The target is a CopC domain-containing protein from Stenotrophomonas.

Target sequence: MSHSLFRPASLAVLMFGLAAAPWALAHPSLVRSSPAAGATVAPANQIELQFSERVLPRATRIELRMAHGRLQMAIPTASQQVSADGHTLRAGFEAPLSAGEYHLQWRAVGQDSHPITGDYRFTVK

Starting minibinder sequence: DDDEDLKVIEEIRKFVIKIIKLAAKLKDYKLIIFMIKFFIRLVELYEDGLISSKTIKQYLEIIKEVYKKVKKEANQ

The two are predicted to dock like this:
Amino acid sequence: MSHSLFRPASLAVLMFGLAAAPWALAHPSLVRSSPAAGATVAPANQIELQFSERVLPRATRIELRMAHGRLQMAIPTASQQVSADGHTLRAGFEAPLSAGEYHLQWRAVGQDSHPITGDYRFTVK
Amino acid sequence: DDDEDLKVIEEIRKFVIKIIKLAAKLKDYKLIIFMIKFFIRLVELYEDGLISSKTIKQYLEIIKEVYKKVKKEANQ
Repeated sequence: MSHSLFRPASLAVLMFGLAAAPWALAHPSLVRSSPAAGATVAPANQIELQFSERVLPRATRIELRMAHGRLQMAIPTASQQVSADGHTLRAGFEAPLSAGEYHLQWRAVGQDSHPITGDYRFTVK
Repeated sequence: DDDEDLKVIEEIRKFVIKIIKLAAKLKDYKLIIFMIKFFIRLVELYEDGLISSKTIKQYLEIIKEVYKKVKKEANQ
């Protein structure tokens, strides 16, 4: 009986924590990508990254490098555009990616202007 | 402009050859093959009209950076 009656502060903390949670979750994260991290894929001329929330188009970008041992060679993109709904970055290439190992570095900036970065690798056969 | 694009591609070729010579010194035969395949693919894209002058110029800067890194490694 006394345990449930003497815990009103726990409910208030939960209510305040819930009210603050939207700010703590404002940072974008990578939900999925094509090619997926660690995947081996056929040659394609497009890469897609899907983020958990809207990202700022002019501040959200990738860099792609083809790896050879410790050396990495940058691969220019023809375009990088964020979708109308703000959740998807599409990077286009002028021709299909050559066979090899790739490292993708991404930077996303959410509506609160906080930049988040990440990277992953994939293989083209 | 085709004449300017060809001049840039020739500059890329010169750097590719320099990288291949350094890779031979390092006995990095996979790097030699990688550079040959890169240049063959670049020429194919140019001949097929699938690569822009902007991207050709970007590859010149990229290959210069690769050369700088491989040269640093070869001199250690």

All structures and binding outcomes here are computed rather than measured.

How does predicted affinity change when the starting design, our first reference, takes the edit Ser52 to Glu?

Prediction: It falls sharply. Ser52, in a binder loop, hydrogen bonds to the target's Glu94 through both backbone and side chain. The variant has no reliably modelled bound position. Glutamate removes the hydroxyl and brings a negative charge near another, which probably explains the loss.

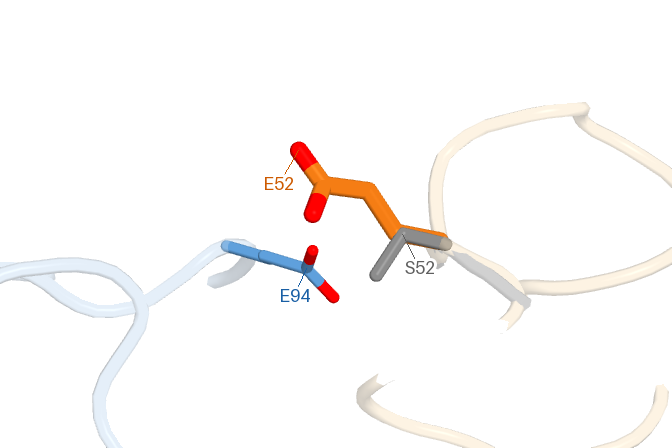
Ser52 to Glu, laid onto the reference pose beside target Glu94, with the old side chain gray, the new one orange and the target blue. Dashes in these pictures mark polar contacts in a single prediction; only those that persist from model to model count as bonds in the text.

Should Leu50 to Phe be avoided?

Prediction: Yes, expected binding drops steeply. Either side chain at this binder loop position only grazes the target's Glu94, so the contacts do not explain the loss.

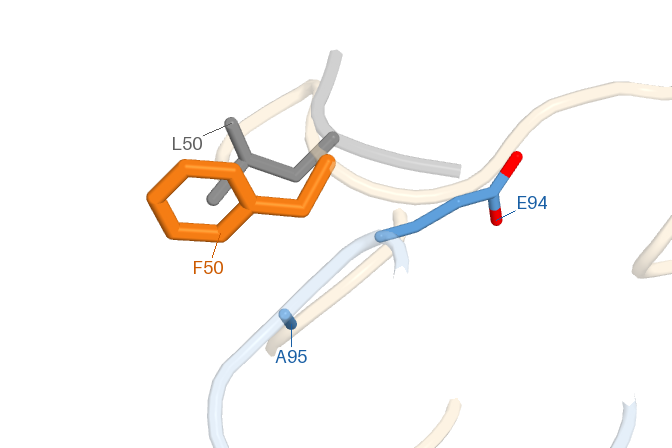
Leu50 to Phe, with target Glu94 and Ala95.

If the reference acquires Gln58 to Met, which way does binding move?

Prediction: Downward, most likely. In the binder's third helix, glutamine and methionine both rest against the target's Pro76. The more hydrophobic side chain gains no new partner, and the contacts leave the decline unexplained.

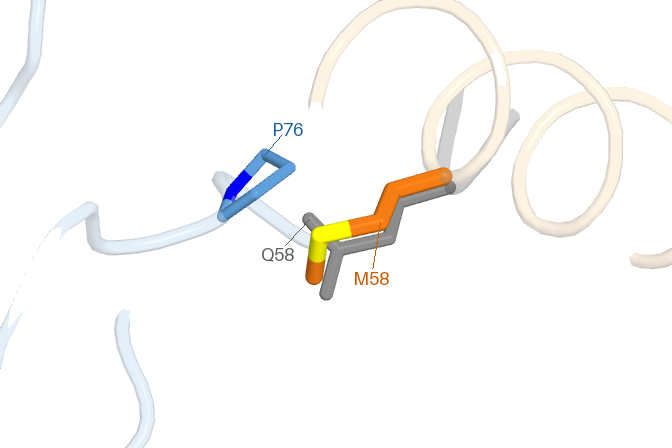
Gln58 to Met, with target Pro76.

Is binding better after Thr55 to Arg, or not?

Prediction: No, it is computed to be far worse. Thr55, in the third helix, lies against the target's Pro76 and Glu94 and hydrogen bonds to the latter. The variant cannot be placed on the target with confidence. Although arginine complements glutamate's charge, it may be too long for a spot that suits a short hydroxyl-bearing residue.

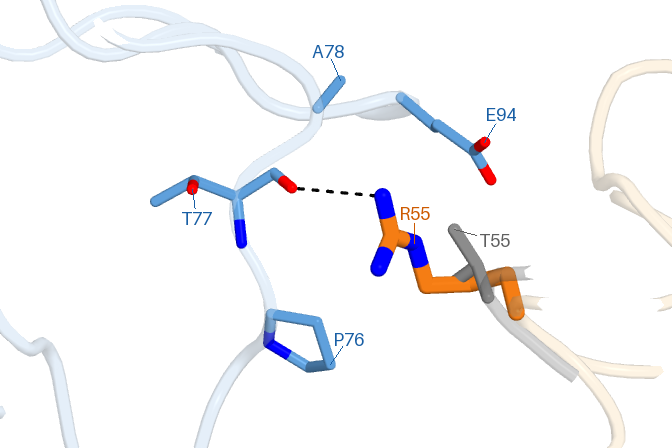
Thr55 to Arg, with target Pro76, Thr77, Ala78 and Glu94.

What change in predicted affinity results from Lys30 to Ser?

Prediction: It rises, and this variant becomes the reference. Lys30, in the binder's second helix, leans on the target's His68, whereas serine forms a hydrogen bond with it. Histidine can donate or accept such bonds, and a short polar partner plausibly serves it better than a long, flexible one.

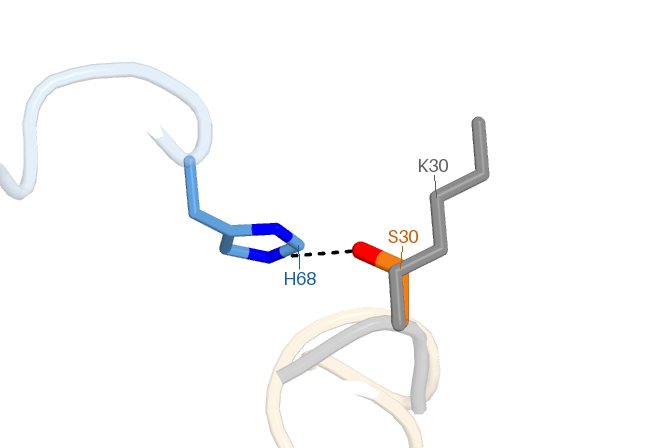
Lys30 to Ser, with target His68.

Is Tyr59 to Phe an edit to avoid?

Prediction: Yes, modelled binding drops. Both rings sit against the target's Pro76 from the third helix, a common pairing of aromatic residue and proline. The tyrosine hydroxyl appears to contribute something, though no contact reveals what.

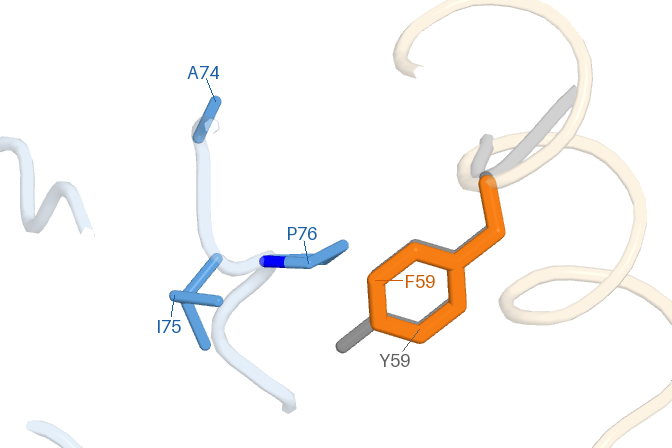
Tyr59 to Phe, with target Ala74, Ile75 and Pro76.

Suppose the reference takes Phe34 to Ile: where does binding go?

Prediction: Far downward, most likely. From the second helix, Phe34 touches Met66, His68 and Met73 on the target's strands. With isoleucine, no convincing complex emerges. A smaller, branched side chain probably cannot span that surface as the flat ring does.

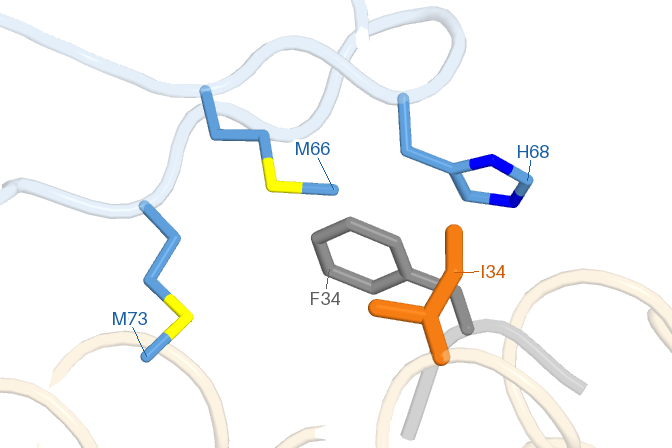
Phe34 to Ile, with target Met66, His68 and Met73.

Does Ile62 to Phe improve binding?

Prediction: No, predicted binding is much worse. Ile62, in the third helix, nestles against the target's Met73, Ala74 and Pro76, and the variant has no dependable bound arrangement. The ring is hydrophobic too, but its shape may fit this patch poorly.

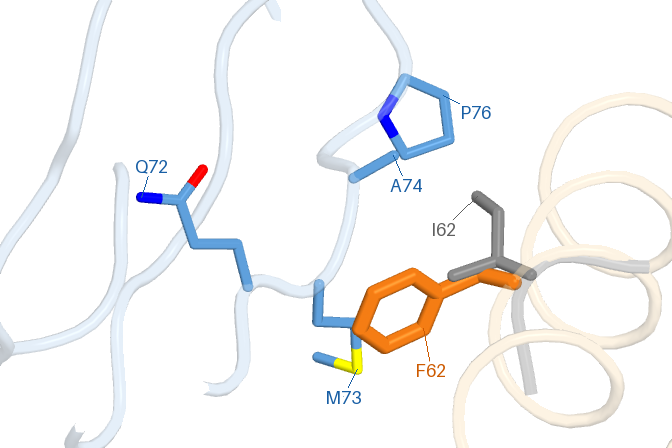
Ile62 to Phe, laid onto the reference pose, with target Gln72, Met73, Ala74 and Pro76.

What happens to predicted affinity with Phe34 to Thr?

Prediction: It falls sharply. The reference's ring covers the target's Met66, His68 and Met73, while the small, polar threonine leaves the binder's placement uncertain. Since hydrophobic isoleucine also fares badly, the ring's size and shape seem to matter beyond greasiness alone.

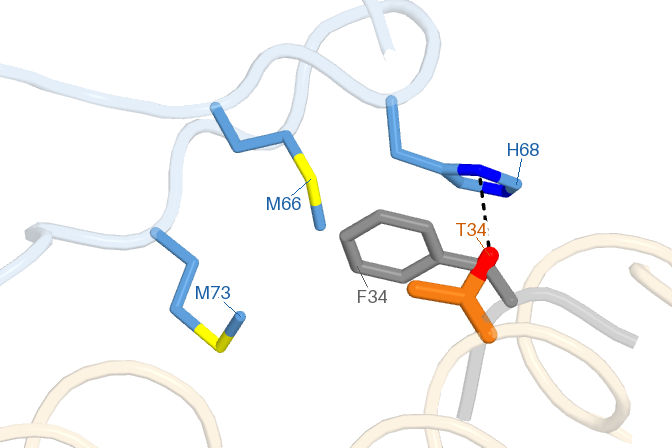
Phe34 to Thr, with target Met66, His68 and Met73.

Should a designer steer clear of Ile62 to Met?

Prediction: Yes, expected binding drops a long way. Isoleucine's fit against the target's Met73, Ala74 and Pro76 gives way to a complex too uncertain to interpret. With both a ring and a flexible chain disfavored, the site appears to prefer a compact, branched shape.

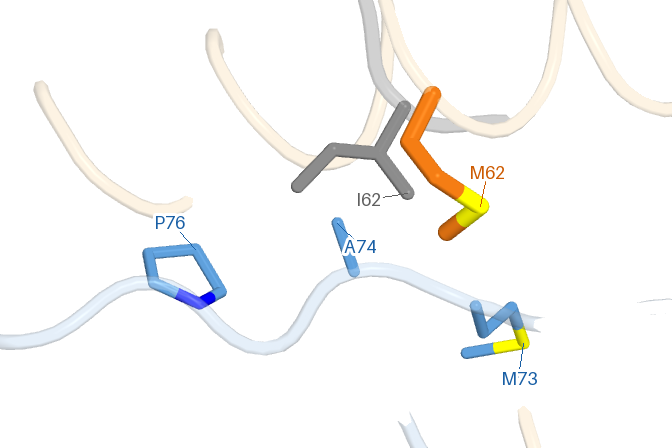
Ile62 to Met, with target Met73, Ala74 and Pro76.

If the reference acquires Arg41 to Tyr, in which direction does binding move?

Prediction: Upward, most likely. Arg41, in the second helix, only brushes the target's Ala95, Pro96 and Ser98. Tyrosine hydrogen bonds to the backbone of Pro96 and rests against Ser98, and the binder's Phe38 gains contact with target Met66. A rigid ring tipped with a hydroxyl may hold this target loop more steadily. The variant, carrying Ser30 and Tyr41, becomes the reference.

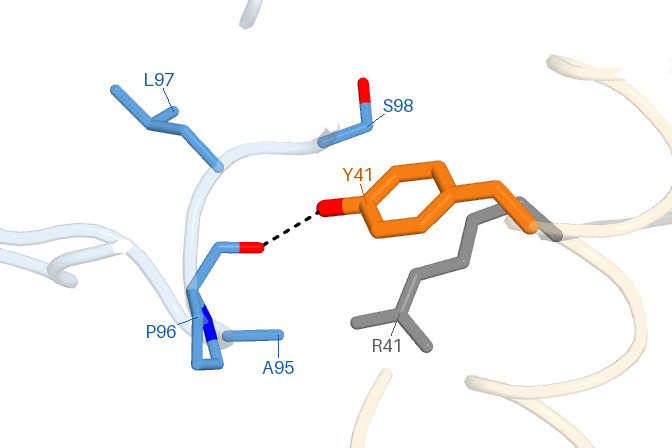
Arg41 to Tyr, with target Ala95, Pro96, Leu97 and Ser98.

Is binding better after Lys57 to Arg?

Prediction: No, it is computed to be about the same, and the reference stands. This third-helix edit preserves the positive charge, and neither residue keeps in contact with the target.

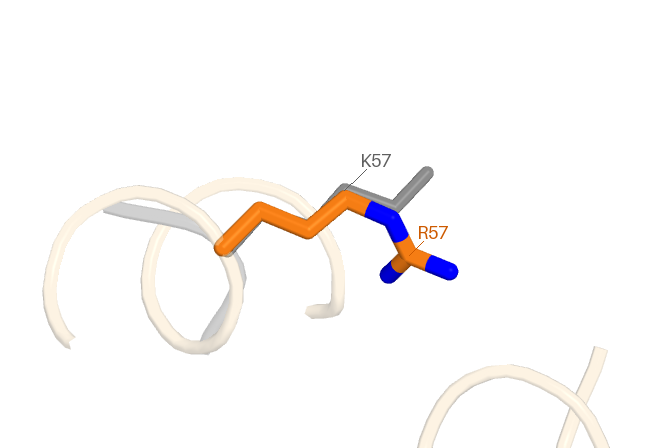
Lys57 to Arg, with no target residue close enough to draw.

How does predicted affinity respond to Phe38 to Trp?

Prediction: It falls steeply. Phe38, in the second helix, meets the target's Met66 and Met73, but tryptophan keeps only Met73. The binder's Phe34 and Ile62 also lose Met73, while its Met35 gains that contact and its Val70 reaches target Leu71. The larger ring seems to disturb the central packing more than the new contacts can repay.

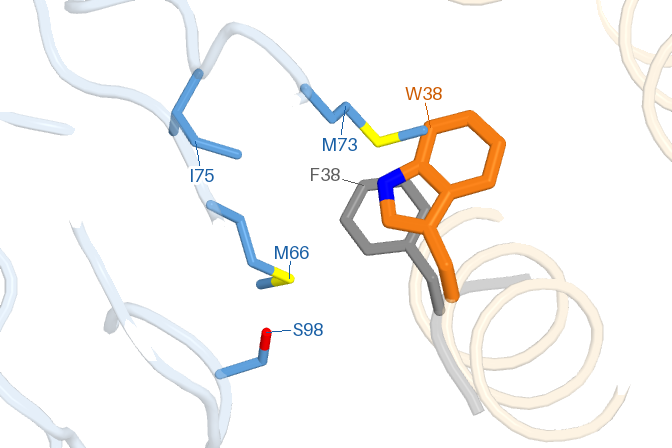
Phe38 to Trp, with target Met66, Met73, Ile75 and Ser98.

Should Phe38 to Tyr be avoided?

Prediction: Yes, modelled binding drops heavily. Tyrosine keeps the target's Met73, which binder Met35 now also touches, and adds a hydrogen bond to the backbone of target Ala74. Like tryptophan, however, it loses target Met66. That shared loss may be the cause, and an extra hydrogen bond is no guarantee of improvement.

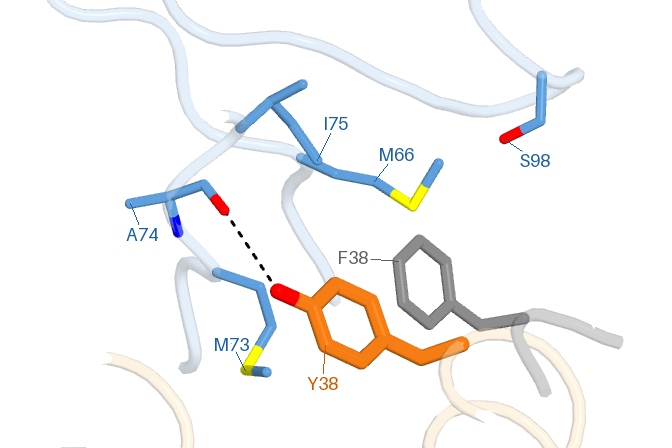
Phe38 to Tyr, with target Met66, Met73, Ala74, Ile75 and Ser98.

Suppose the reference takes Leu50 to Ile: which way does binding move?

Prediction: Probably nowhere, so the edit is not kept. Leucine skims the target's Glu94 and Ala95. Isoleucine settles against Ala95, but binder Thr55 loses its packing against Glu94, and the two changes may cancel.

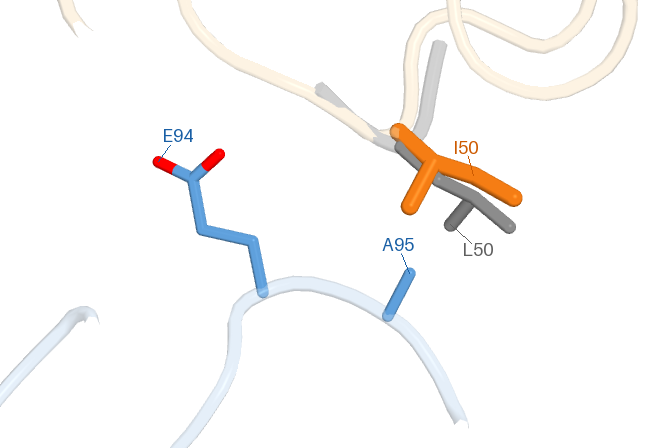
Leu50 to Ile, with target Glu94 and Ala95.

Is binding better after Tyr59 to Met, or not?

Prediction: No, it is expected to be far worse. Tyrosine lies against the target's Pro76, while the methionine variant finds no trustworthy bound position. Phenylalanine costs less here, which suggests that the aromatic ring does much of the work.

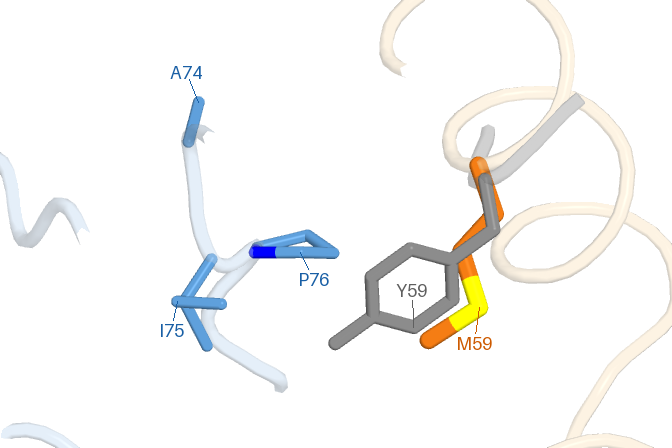
Tyr59 to Met, with target Ala74, Ile75 and Pro76.

What does Gln76 to Glu do to predicted affinity?

Prediction: It holds roughly steady, and the reference is unchanged. At the binder's C-terminus, neither residue has a lasting target contact, so the added charge probably has little to act on.

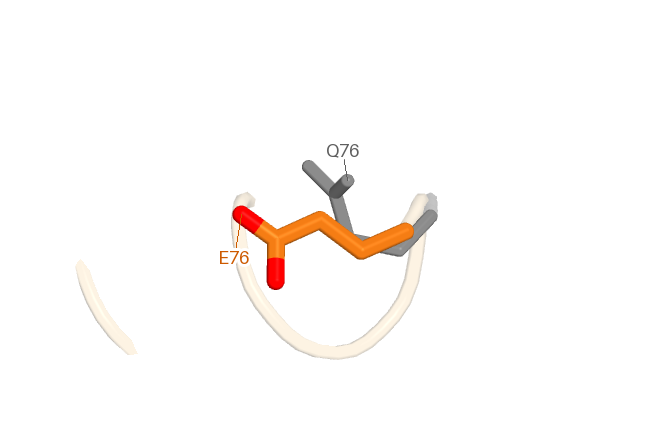
Gln76 to Glu, with no target residue close enough to draw.

The best design overall carries Lys30 to Ser and Arg41 to Tyr. It is predicted to bind far better than the start, with a confidently modelled interface.

Final sequence: DDDEDLKVIEEIRKFVIKIIKLAAKLKDYSLIIFMIKFFIYLVELYEDGLISSKTIKQYLEIIKEVYKKVKKEANQ

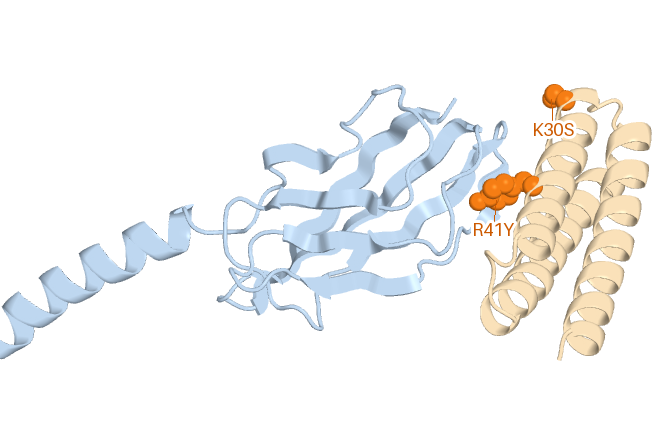
The whole final complex, with the target pale blue, the binder pale orange and the side chains that differ from the start as orange spheres.

Against this target, the predictions favor a closely fitted hydrophobic center. The binder's Phe34 and Phe38 cover target Met66 and Met73, its branched Ile62 meets Met73, Ala74 and Pro76, and its aromatic Tyr59 lies against Pro76, where glutamine at binder position 58 is preferred to methionine.

Around that center, they favor hydroxyl-bearing binder residues that form hydrogen bonds: Ser30 to target His68, Tyr41 to the backbone of target Pro96, and Ser52 and Thr55 to target Glu94. Binder Glu73 also forms a modelled salt bridge with target Arg70, though no variant tests it.

The predictions disfavor removing the rings at binder positions 34 and 59, enlarging Phe38, reshaping Ile62, placing phenylalanine at 50, or replacing the short residues at 52 and 55 with longer, charged ones. Conservative edits away from the interface, at 57 and 76, make little predicted difference.